Designing an antibody Fv against ribosomal protein S27A

The target is 40S ribosomal protein S27A from Pentapetalae, possibly just one domain of it: MHKYDEALQEGMCCVVNGIFVKTSSGKTIALEVKCSDTIGNVKAMIQNKEGISPDEQVVIFNKMVPEDIDTLTYFYIKNESTLTLITKSKGDANICPDL

The starting Fv, numbered sequentially along each chain: VH: QVQLQQPGTELVKPGASVKLSCKASGYTFTYYSMHWVKQRPGQGLEWIGHIYPLIGLTNYNEKFKRMATLTVDKSSSTAYMQLSSLTSEDSAVYYCARPLGGTTGQLDYWGQGTSVTVSS VL: EIQMTQTTSSLSASLGDRVTISCRASQDVISRVNWYQQKPDGTVKLLIYYASNLHSGVPSRFSGSGSGTDYSLTISNLEQEDIATYFCQQYGPTSSTFGGGTKLEIK

Predicted structure:
Amino acid sequence: MHKYDEALQEGMCCVVNGIFVKTSSGKTIALEVKCSDTIGNVKAMIQNKEGISPDEQVVIFNKMVPEDIDTLTYFYIKNESTLTLITKSKGDANICPDL
Amino acid sequence: QVQLQQPGTELVKPGASVKLSCKASGYTFTYYSMHWVKQRPGQGLEWIGHIYPLIGLTNYNEKFKRMATLTVDKSSSTAYMQLSSLTSEDSAVYYCARPLGGTTGQLDYWGQGTSVTVSS
Amino acid sequence: EIQMTQTTSSLSASLGDRVTISCRASQDVISRVNWYQQKPDGTVKLLIYYASNLHSGVPSRFSGSGSGTDYSLTISNLEQEDIATYFCQQYGPTSSTFGGGTKLEIK
């Protein structure tokens, strides 16, 4: 019991205020997340805020493009990490330089 | 029908460079990463690296980082791998492969491979 | 770097046999393991992904299992078309490693 509490406190999970997502338009949105959230969960949250279908979303972190089933902790996405969002239907050359 | 077209053979001299091509068709080229894999005669498969054409993102096996360079031409749906300073140890078949999902490692479609022979 | 070891480099079996090909990772790879078939002509085909998921179009006599560091491919009821070399592969977001391969011959 004590050992599990220490792991949770020492960075086993994302904190309450979560993460940021920078969109191709330059807008930054904040998401409340937890360690067990997946990239698929993040895409659903983005859909709720921005109306972008998860199927059109490409989420990038630290030179990685995770799969929907990947958890935030697997990719070392921590409190106040910034993810980059690119839209497939609008993924033209103008978006690539902002990465 | 997804297809990855590679030239069949390349003959090169030691110390030279070669640029291998992989022309993709039958899918949206920018939606999937392209992976490159080496196989020496009678040997196993070695992952070289990948590139995600939409954004030019690359990652390399450290063993190949100093000799391999991955690029794309989005307008022709073609991926390229340049290999530099070749030695006889670089004689191999080089495959391009597209994953099942965007940047995943489950390599669903494979090119026929280009046989590179490095000889004097 | 994560090493994938297939200790059996070749094996012979009879038509109708059941064979198991093993693959060991140097560390826990959390079931991020794929299996490939390479035919003698060089053609490569994905069989199993994420340790145990059968890829579309692959016969159900192929199955994958394992967790942690130990993974295996099982082929039941061997057929002539199963003459090939079989590779395991671990993958991560920025790198990947293949096993050395196991060549399967049918007597």

All structures and binding effects described here are inferred by computation, not observed in experiments.

1. H:Tyr31, in CDR-H1, rests against the target's Lys88. (H: and L: mark the antibody's heavy and light chains; unprefixed residues are the target's.) Does mutating H:Tyr31 to Arg favour or disfavour binding?

Prediction: It disfavours binding. The design has no reliable pose, so its contacts are unknown. An aromatic ring is a good partner for lysine, and losing it probably costs packing; arginine may also be repelled by the like charge. The starting design remains the parent sequence, the best so far, on which each new design is built and against which it is judged.

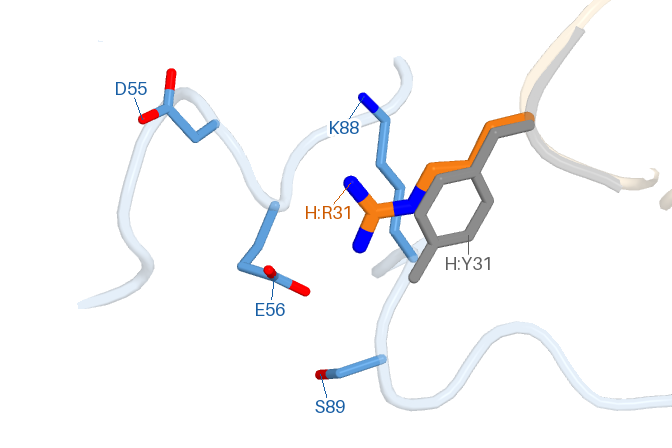
H:Tyr31 to Arg, overlaid on the parent's pose near Asp55, Glu56, Lys88 and Ser89, with the old side chain gray, the new one orange and target residues blue. These views use one predicted model apiece and draw its polar contacts as dashes; the text counts only contacts that most of the models share.

2. H:Leu57, in CDR-H2, lies against Lys63 and Met64. How would H:Leu57 to Gln change the interaction with the target?

Prediction: It would weaken it. No trustworthy binding arrangement emerges. Leucine's shape and nonpolar surface likely suit methionine and the hydrocarbon stem of lysine better than a polar amide does. The parent sequence stays.

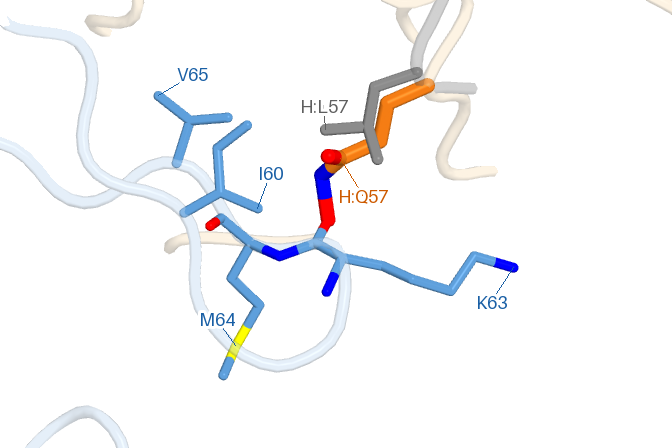
H:Leu57 to Gln, with Ile60, Lys63, Met64 and Val65.

3. Consider H:Leu57 to Ile together with L:Arg32 to Phe. The leucine touches Lys63 and Met64, while the arginine, in CDR-L1, forms a salt bridge with Asp70 and leans on Tyr74. How does this design compare with the parent sequence in affinity?

Prediction: It falls far short and is dropped. Its placement on the target is uncertain. Phenylalanine cannot form the salt bridge, and isoleucine branches closer to the backbone than leucine, so either mutation could be responsible.

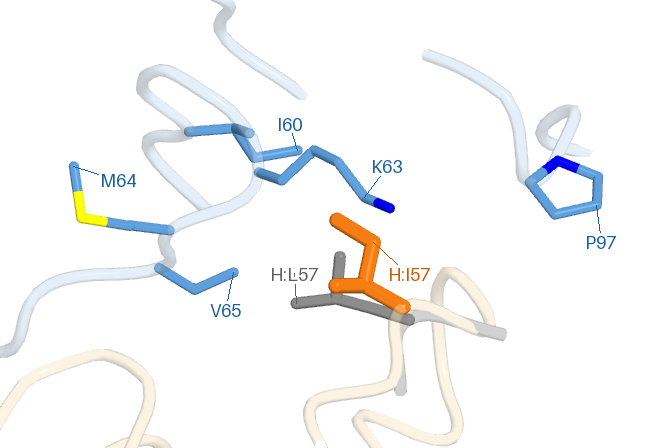
H:Leu57 to Ile, with Ile60, Lys63, Met64, Val65 and Pro97.

4. Do H:Leu57 to Tyr and L:Arg32 to Trp, replacing the same contacts with Lys63 and Met64 and with Asp70 and Tyr74, favour or disfavour binding?

Prediction: They strongly disfavour it, and neither is kept. The model again finds no dependable pose. Tryptophan offers Asp70 no positive charge, and either bulky ring might crowd the interface, but their effects cannot be separated.

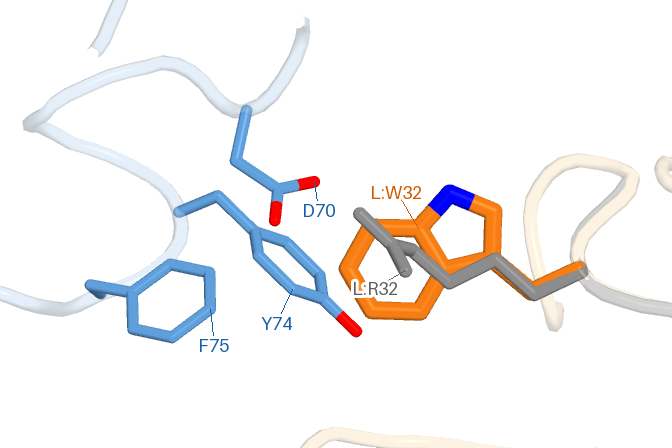
L:Arg32 to Trp, overlaid on the parent's pose beside Asp70, Tyr74 and Phe75.

5. H:Tyr31 meets Lys88, and L:Ile30, in CDR-L1, meets Tyr74. How would H:Tyr31 to Leu plus L:Ile30 to Val change the interaction?

Prediction: They would weaken it. The pose is too uncertain to read contacts from. Both replacements are hydrophobic but smaller, so reduced packing at either site is a plausible cause. The parent sequence is unchanged.

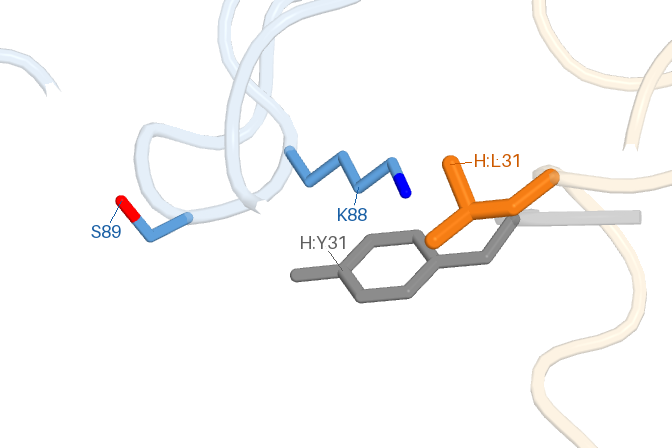
H:Tyr31 to Leu, with Lys88 and Ser89.

6. L:Pro93, in CDR-L3, sits against Met64, Tyr74 and Phe75. How does the L:Pro93 to Arg design compare with the parent sequence in affinity?

Prediction: It outperforms the parent and takes its place. The pose shifts, and arginine keeps proline's partners while adding packing against Tyr76 and hydrogen bonds to that residue and the Tyr74 backbone. It probably suits this aromatic patch because its long stem can lie along nonpolar surfaces while its tip donates hydrogen bonds, which proline cannot do.

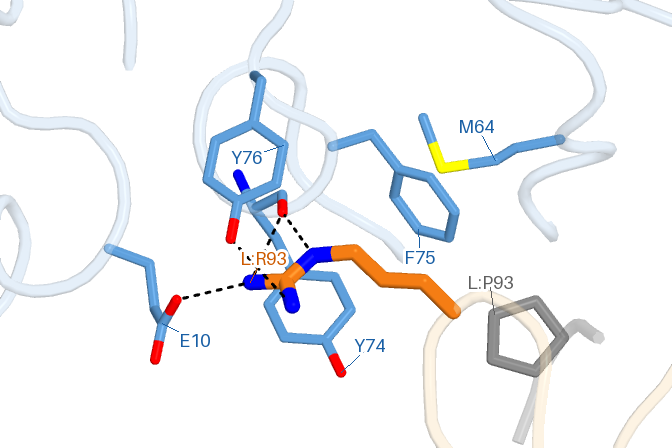
L:Pro93 to Arg, with Glu10, Met64, Tyr74, Phe75 and Tyr76.

7. In CDR-H3, H:Gly105 only grazes Glu67, and H:Asp108 makes no lasting contact with the target. Do H:Gly105 to Lys and H:Asp108 to Ala together favour or disfavour binding?

Prediction: They favour binding, and both join L:Arg93 in the parent sequence. H:Lys105 hydrogen-bonds to the Val65 backbone, while H:Thr103 loses its own bond to that backbone. L:Tyr50 gains contact with Glu67, and H:Ala108 stays clear of the target. Both mutations make the loop more positive, which may suit the region around acidic Glu67, but neither can be credited alone.

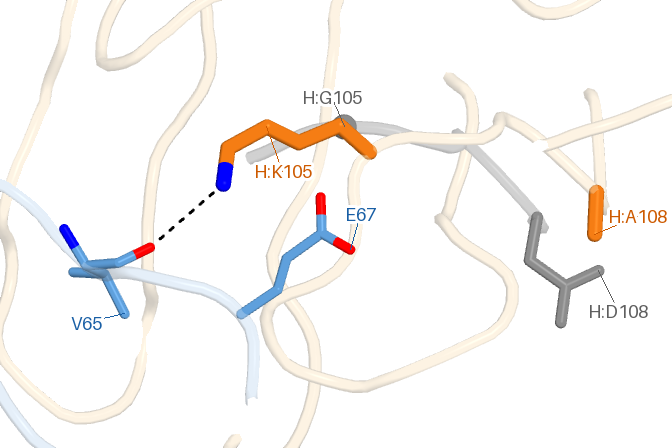
H:Gly105 to Lys and H:Asp108 to Ala, with Val65 and Glu67.

8. H:Gly102, also in CDR-H3, has no consistent partner on the target. How would H:Gly102 to Ser change the interaction?

Prediction: It would strengthen it, so the serine is carried forward. It hydrogen-bonds to Lys88, and elsewhere L:Tyr91 gains a hydrogen bond to Glu67. A small hydroxyl side chain seems to reach the lysine without crowding the loop, and replacing flexible glycine may also steady the backbone.

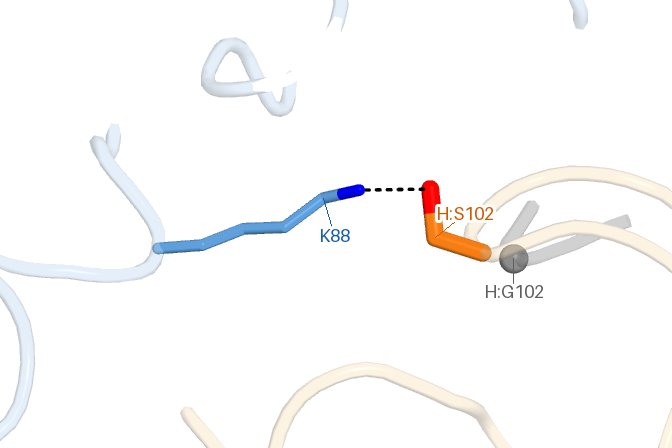
H:Gly102 to Ser, with Lys88.

9. H:Thr103 rests on Val65, while L:Arg93 spans Met64, Tyr74, Phe75 and Tyr76 and hydrogen-bonds to both tyrosine residues. How does a design with H:Thr103 to Gly and L:Arg93 to Pro compare with the parent sequence in affinity?

Prediction: It falls well below the parent and is set aside. Glycine merely brushes Val65, Pro66 and Glu67. Proline retains only Tyr74 and Phe75, without hydrogen bonds, and H:Leu54 loses contact with Gly91. Undoing the gain of design 6 likely explains part of the drop; removing the threonine side chain may add to it.

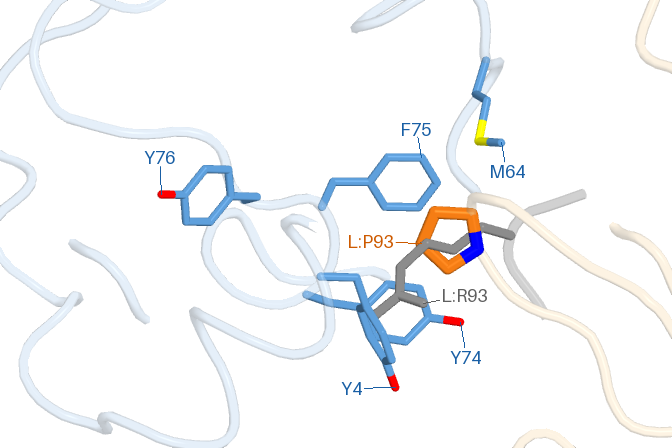
L:Arg93 to Pro, with Tyr4, Met64, Tyr74, Phe75 and Tyr76.

10. H:Ile55, in CDR-H2, nestles against Ile60 and Ile86 on the target's strands. Does H:Ile55 to Phe favour or disfavour binding?

Prediction: It does neither, and the parent sequence keeps isoleucine. Phenylalanine holds both contacts and also reaches Val58 and Val65. This hydrophobic patch apparently has room for a ring, but the contacts do not explain why broader coverage brings no gain.

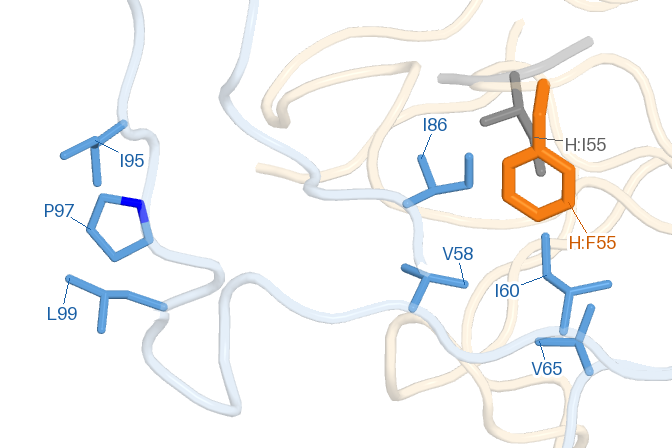
H:Ile55 to Phe, with Val58, Ile60, Val65 and Ile86 among the surrounding residues.

11. L:Gly92, in CDR-L3, makes only glancing contact with Tyr74. How would L:Gly92 to Met change the interaction?

Prediction: It likely wouldn't change it, so glycine stays. Methionine settles against Tyr74, but L:Tyr91 loses its hydrogen bond to Glu67. The gain and the loss may roughly cancel.

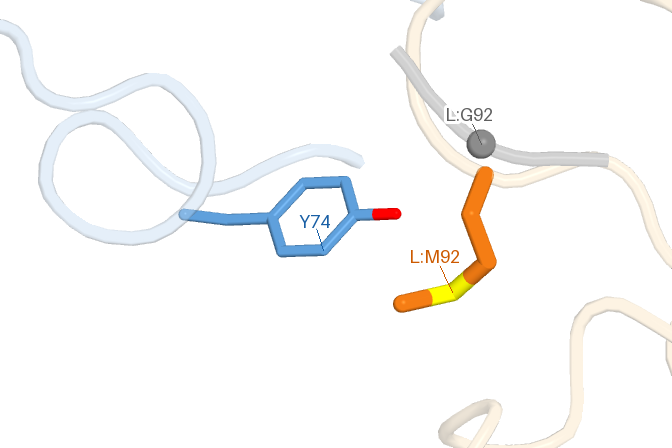
L:Gly92 to Met, with Tyr74.

12. H:Ser102 hydrogen-bonds to Lys88, and L:Arg32 engages Asp70 and Tyr74. How does a design with H:Ser102 to Asn and L:Arg32 to Val compare with the parent sequence in affinity?

Prediction: It falls far short and is discarded. No convincing pose is found. Asparagine may fit less well than serine, and valine cannot pair with Asp70. Designs 3 and 4 also lose this arginine and fare much worse, which points to the salt bridge, although each carries another mutation.

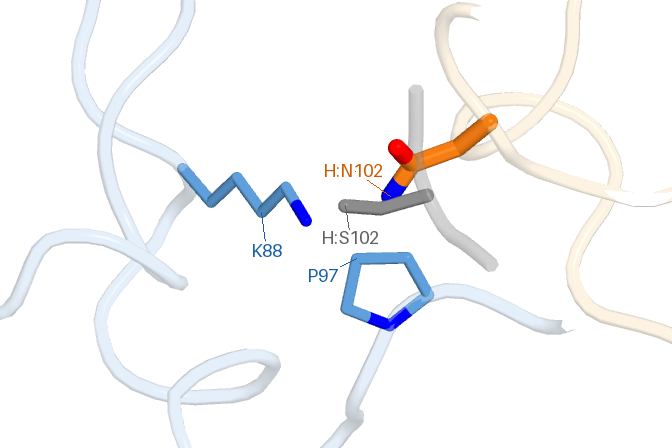
H:Ser102 to Asn, with Lys88 and Pro97.

13. Does H:Thr103 to Arg, replacing the side chain that rests on Val65, favour or disfavour binding?

Prediction: It strongly disfavours binding, so threonine remains. Arginine forms salt bridges with Asp55 and Asp68, lies against the latter and hydrogen-bonds to the Pro54 backbone. However, it gives up Val65 and comes close to positively charged Lys43, while H:Leu54 loses Gly91 and H:Thr104 loses Glu67. The lost packing and the repulsion appear to outweigh the new polar contacts.

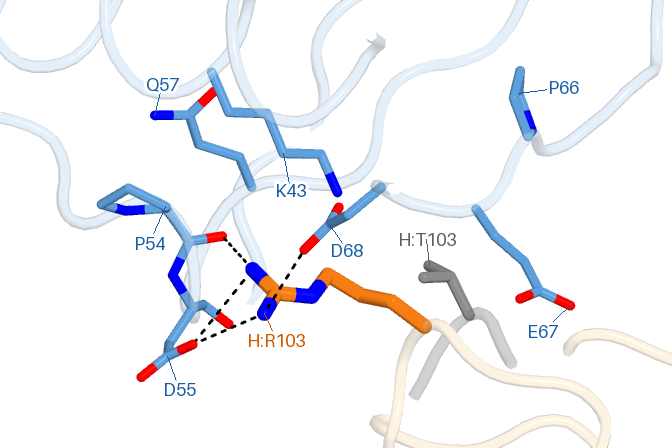
H:Thr103 to Arg, with Lys43, Pro54, Asp55 and Asp68 among the nearby residues.

14. H:Thr104, in CDR-H3, lies against Glu67. How would H:Thr104 to His change the interaction?

Prediction: It would weaken it, and the mutation is not kept. Histidine still touches Glu67, the H:Lys105 backbone gains a hydrogen bond to that glutamate, and H:Ile55 reaches Ile95. These contacts do not account for the decline; perhaps the loop accommodates compact threonine more easily than a ring.

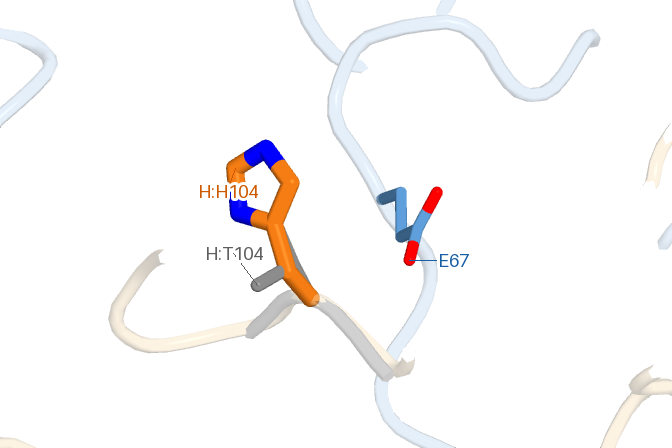
H:Thr104 to His, with Glu67.

15. H:Tyr31 contacts Lys88, and H:Thr103 contacts Val65. How does a design with H:Tyr31 to Leu and H:Thr103 to Ser compare with the parent sequence in affinity?

Prediction: It falls short, leaving the parent in place. The pose shifts. Leucine still meets Lys88, but serine only skims Val65 and nearby residues. H:Leu54 loses Gly91, H:Ile55 loses Ile86 and H:Thr104 loses Glu67. Threonine's methyl group may help seat the loop, though the missing tyrosine ring could also contribute.

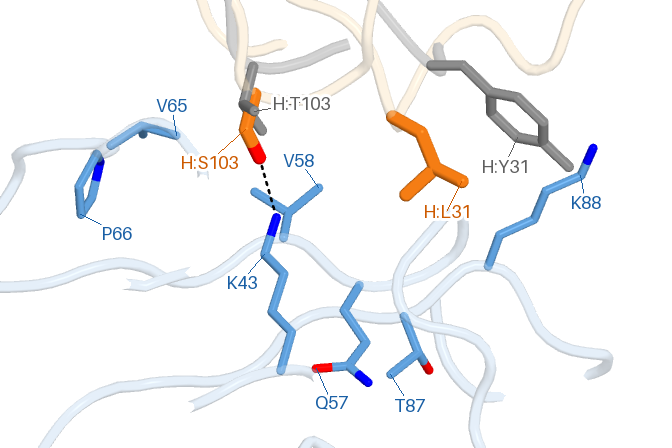
H:Thr103 to Ser and H:Tyr31 to Leu, with Lys43, Val58, Val65, Pro66 and Lys88 among the residues shown.

The best overall is design 8, which carries L:Pro93 to Arg, H:Gly105 to Lys, H:Asp108 to Ala and H:Gly102 to Ser. It is predicted to bind far better than the starting Fv, with a confidently modelled interface.

Its sequence: VH: QVQLQQPGTELVKPGASVKLSCKASGYTFTYYSMHWVKQRPGQGLEWIGHIYPLIGLTNYNEKFKRMATLTVDKSSSTAYMQLSSLTSEDSAVYYCARPLGSTTKQLAYWGQGTSVTVSS VL: EIQMTQTTSSLSASLGDRVTISCRASQDVISRVNWYQQKPDGTVKLLIYYASNLHSGVPSRFSGSGSGTDYSLTISNLEQEDIATYFCQQYGRTSSTFGGGTKLEIK

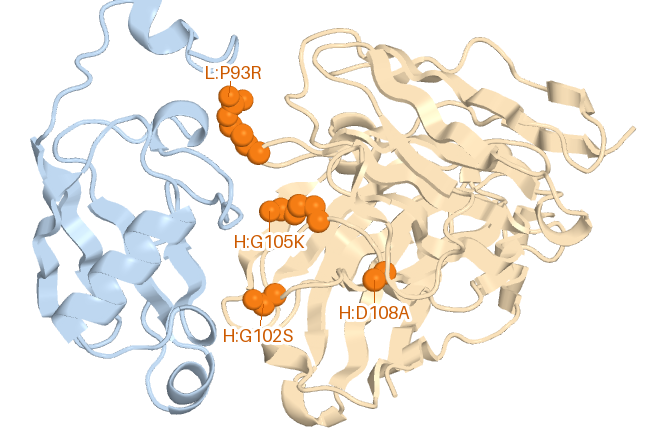
The whole final complex, with the target pale blue, the antibody pale orange and side chains that differ from the start as orange spheres.

On the light chain, the predictions favour arginine at L:93, where it both packs and hydrogen-bonds across the patch of Met64, Tyr74, Phe75 and Tyr76. They also support keeping L:Arg32 paired with Asp70, L:Ile30 against Tyr74, and L:Tyr50 and L:Tyr91 as hydrogen-bond partners for Glu67.

On the heavy chain, they favour an aromatic ring at H:31 and a small hydroxyl at H:102 for Lys88. The strand surface around Ile60 and Ile86 suits hydrophobic side chains at H:54 and H:55, with isoleucine and phenylalanine about equal at H:55, while leucine is preferred at H:57 beside Lys63. Compact threonines at H:103 and H:104 fit against Val65 and Glu67, and H:Lys105, tested only together with H:Ala108, bonds to the Val65 backbone.

The predictions argue against arginine at H:31 or H:103, each near a target lysine, and against glutamine at H:57 or histidine at H:104. Removing the charge at L:32 or shrinking H:103 also looks costly, though that evidence comes from paired mutations. Added contacts alone, even salt bridges, do not ensure better predicted binding, especially when they displace existing ones.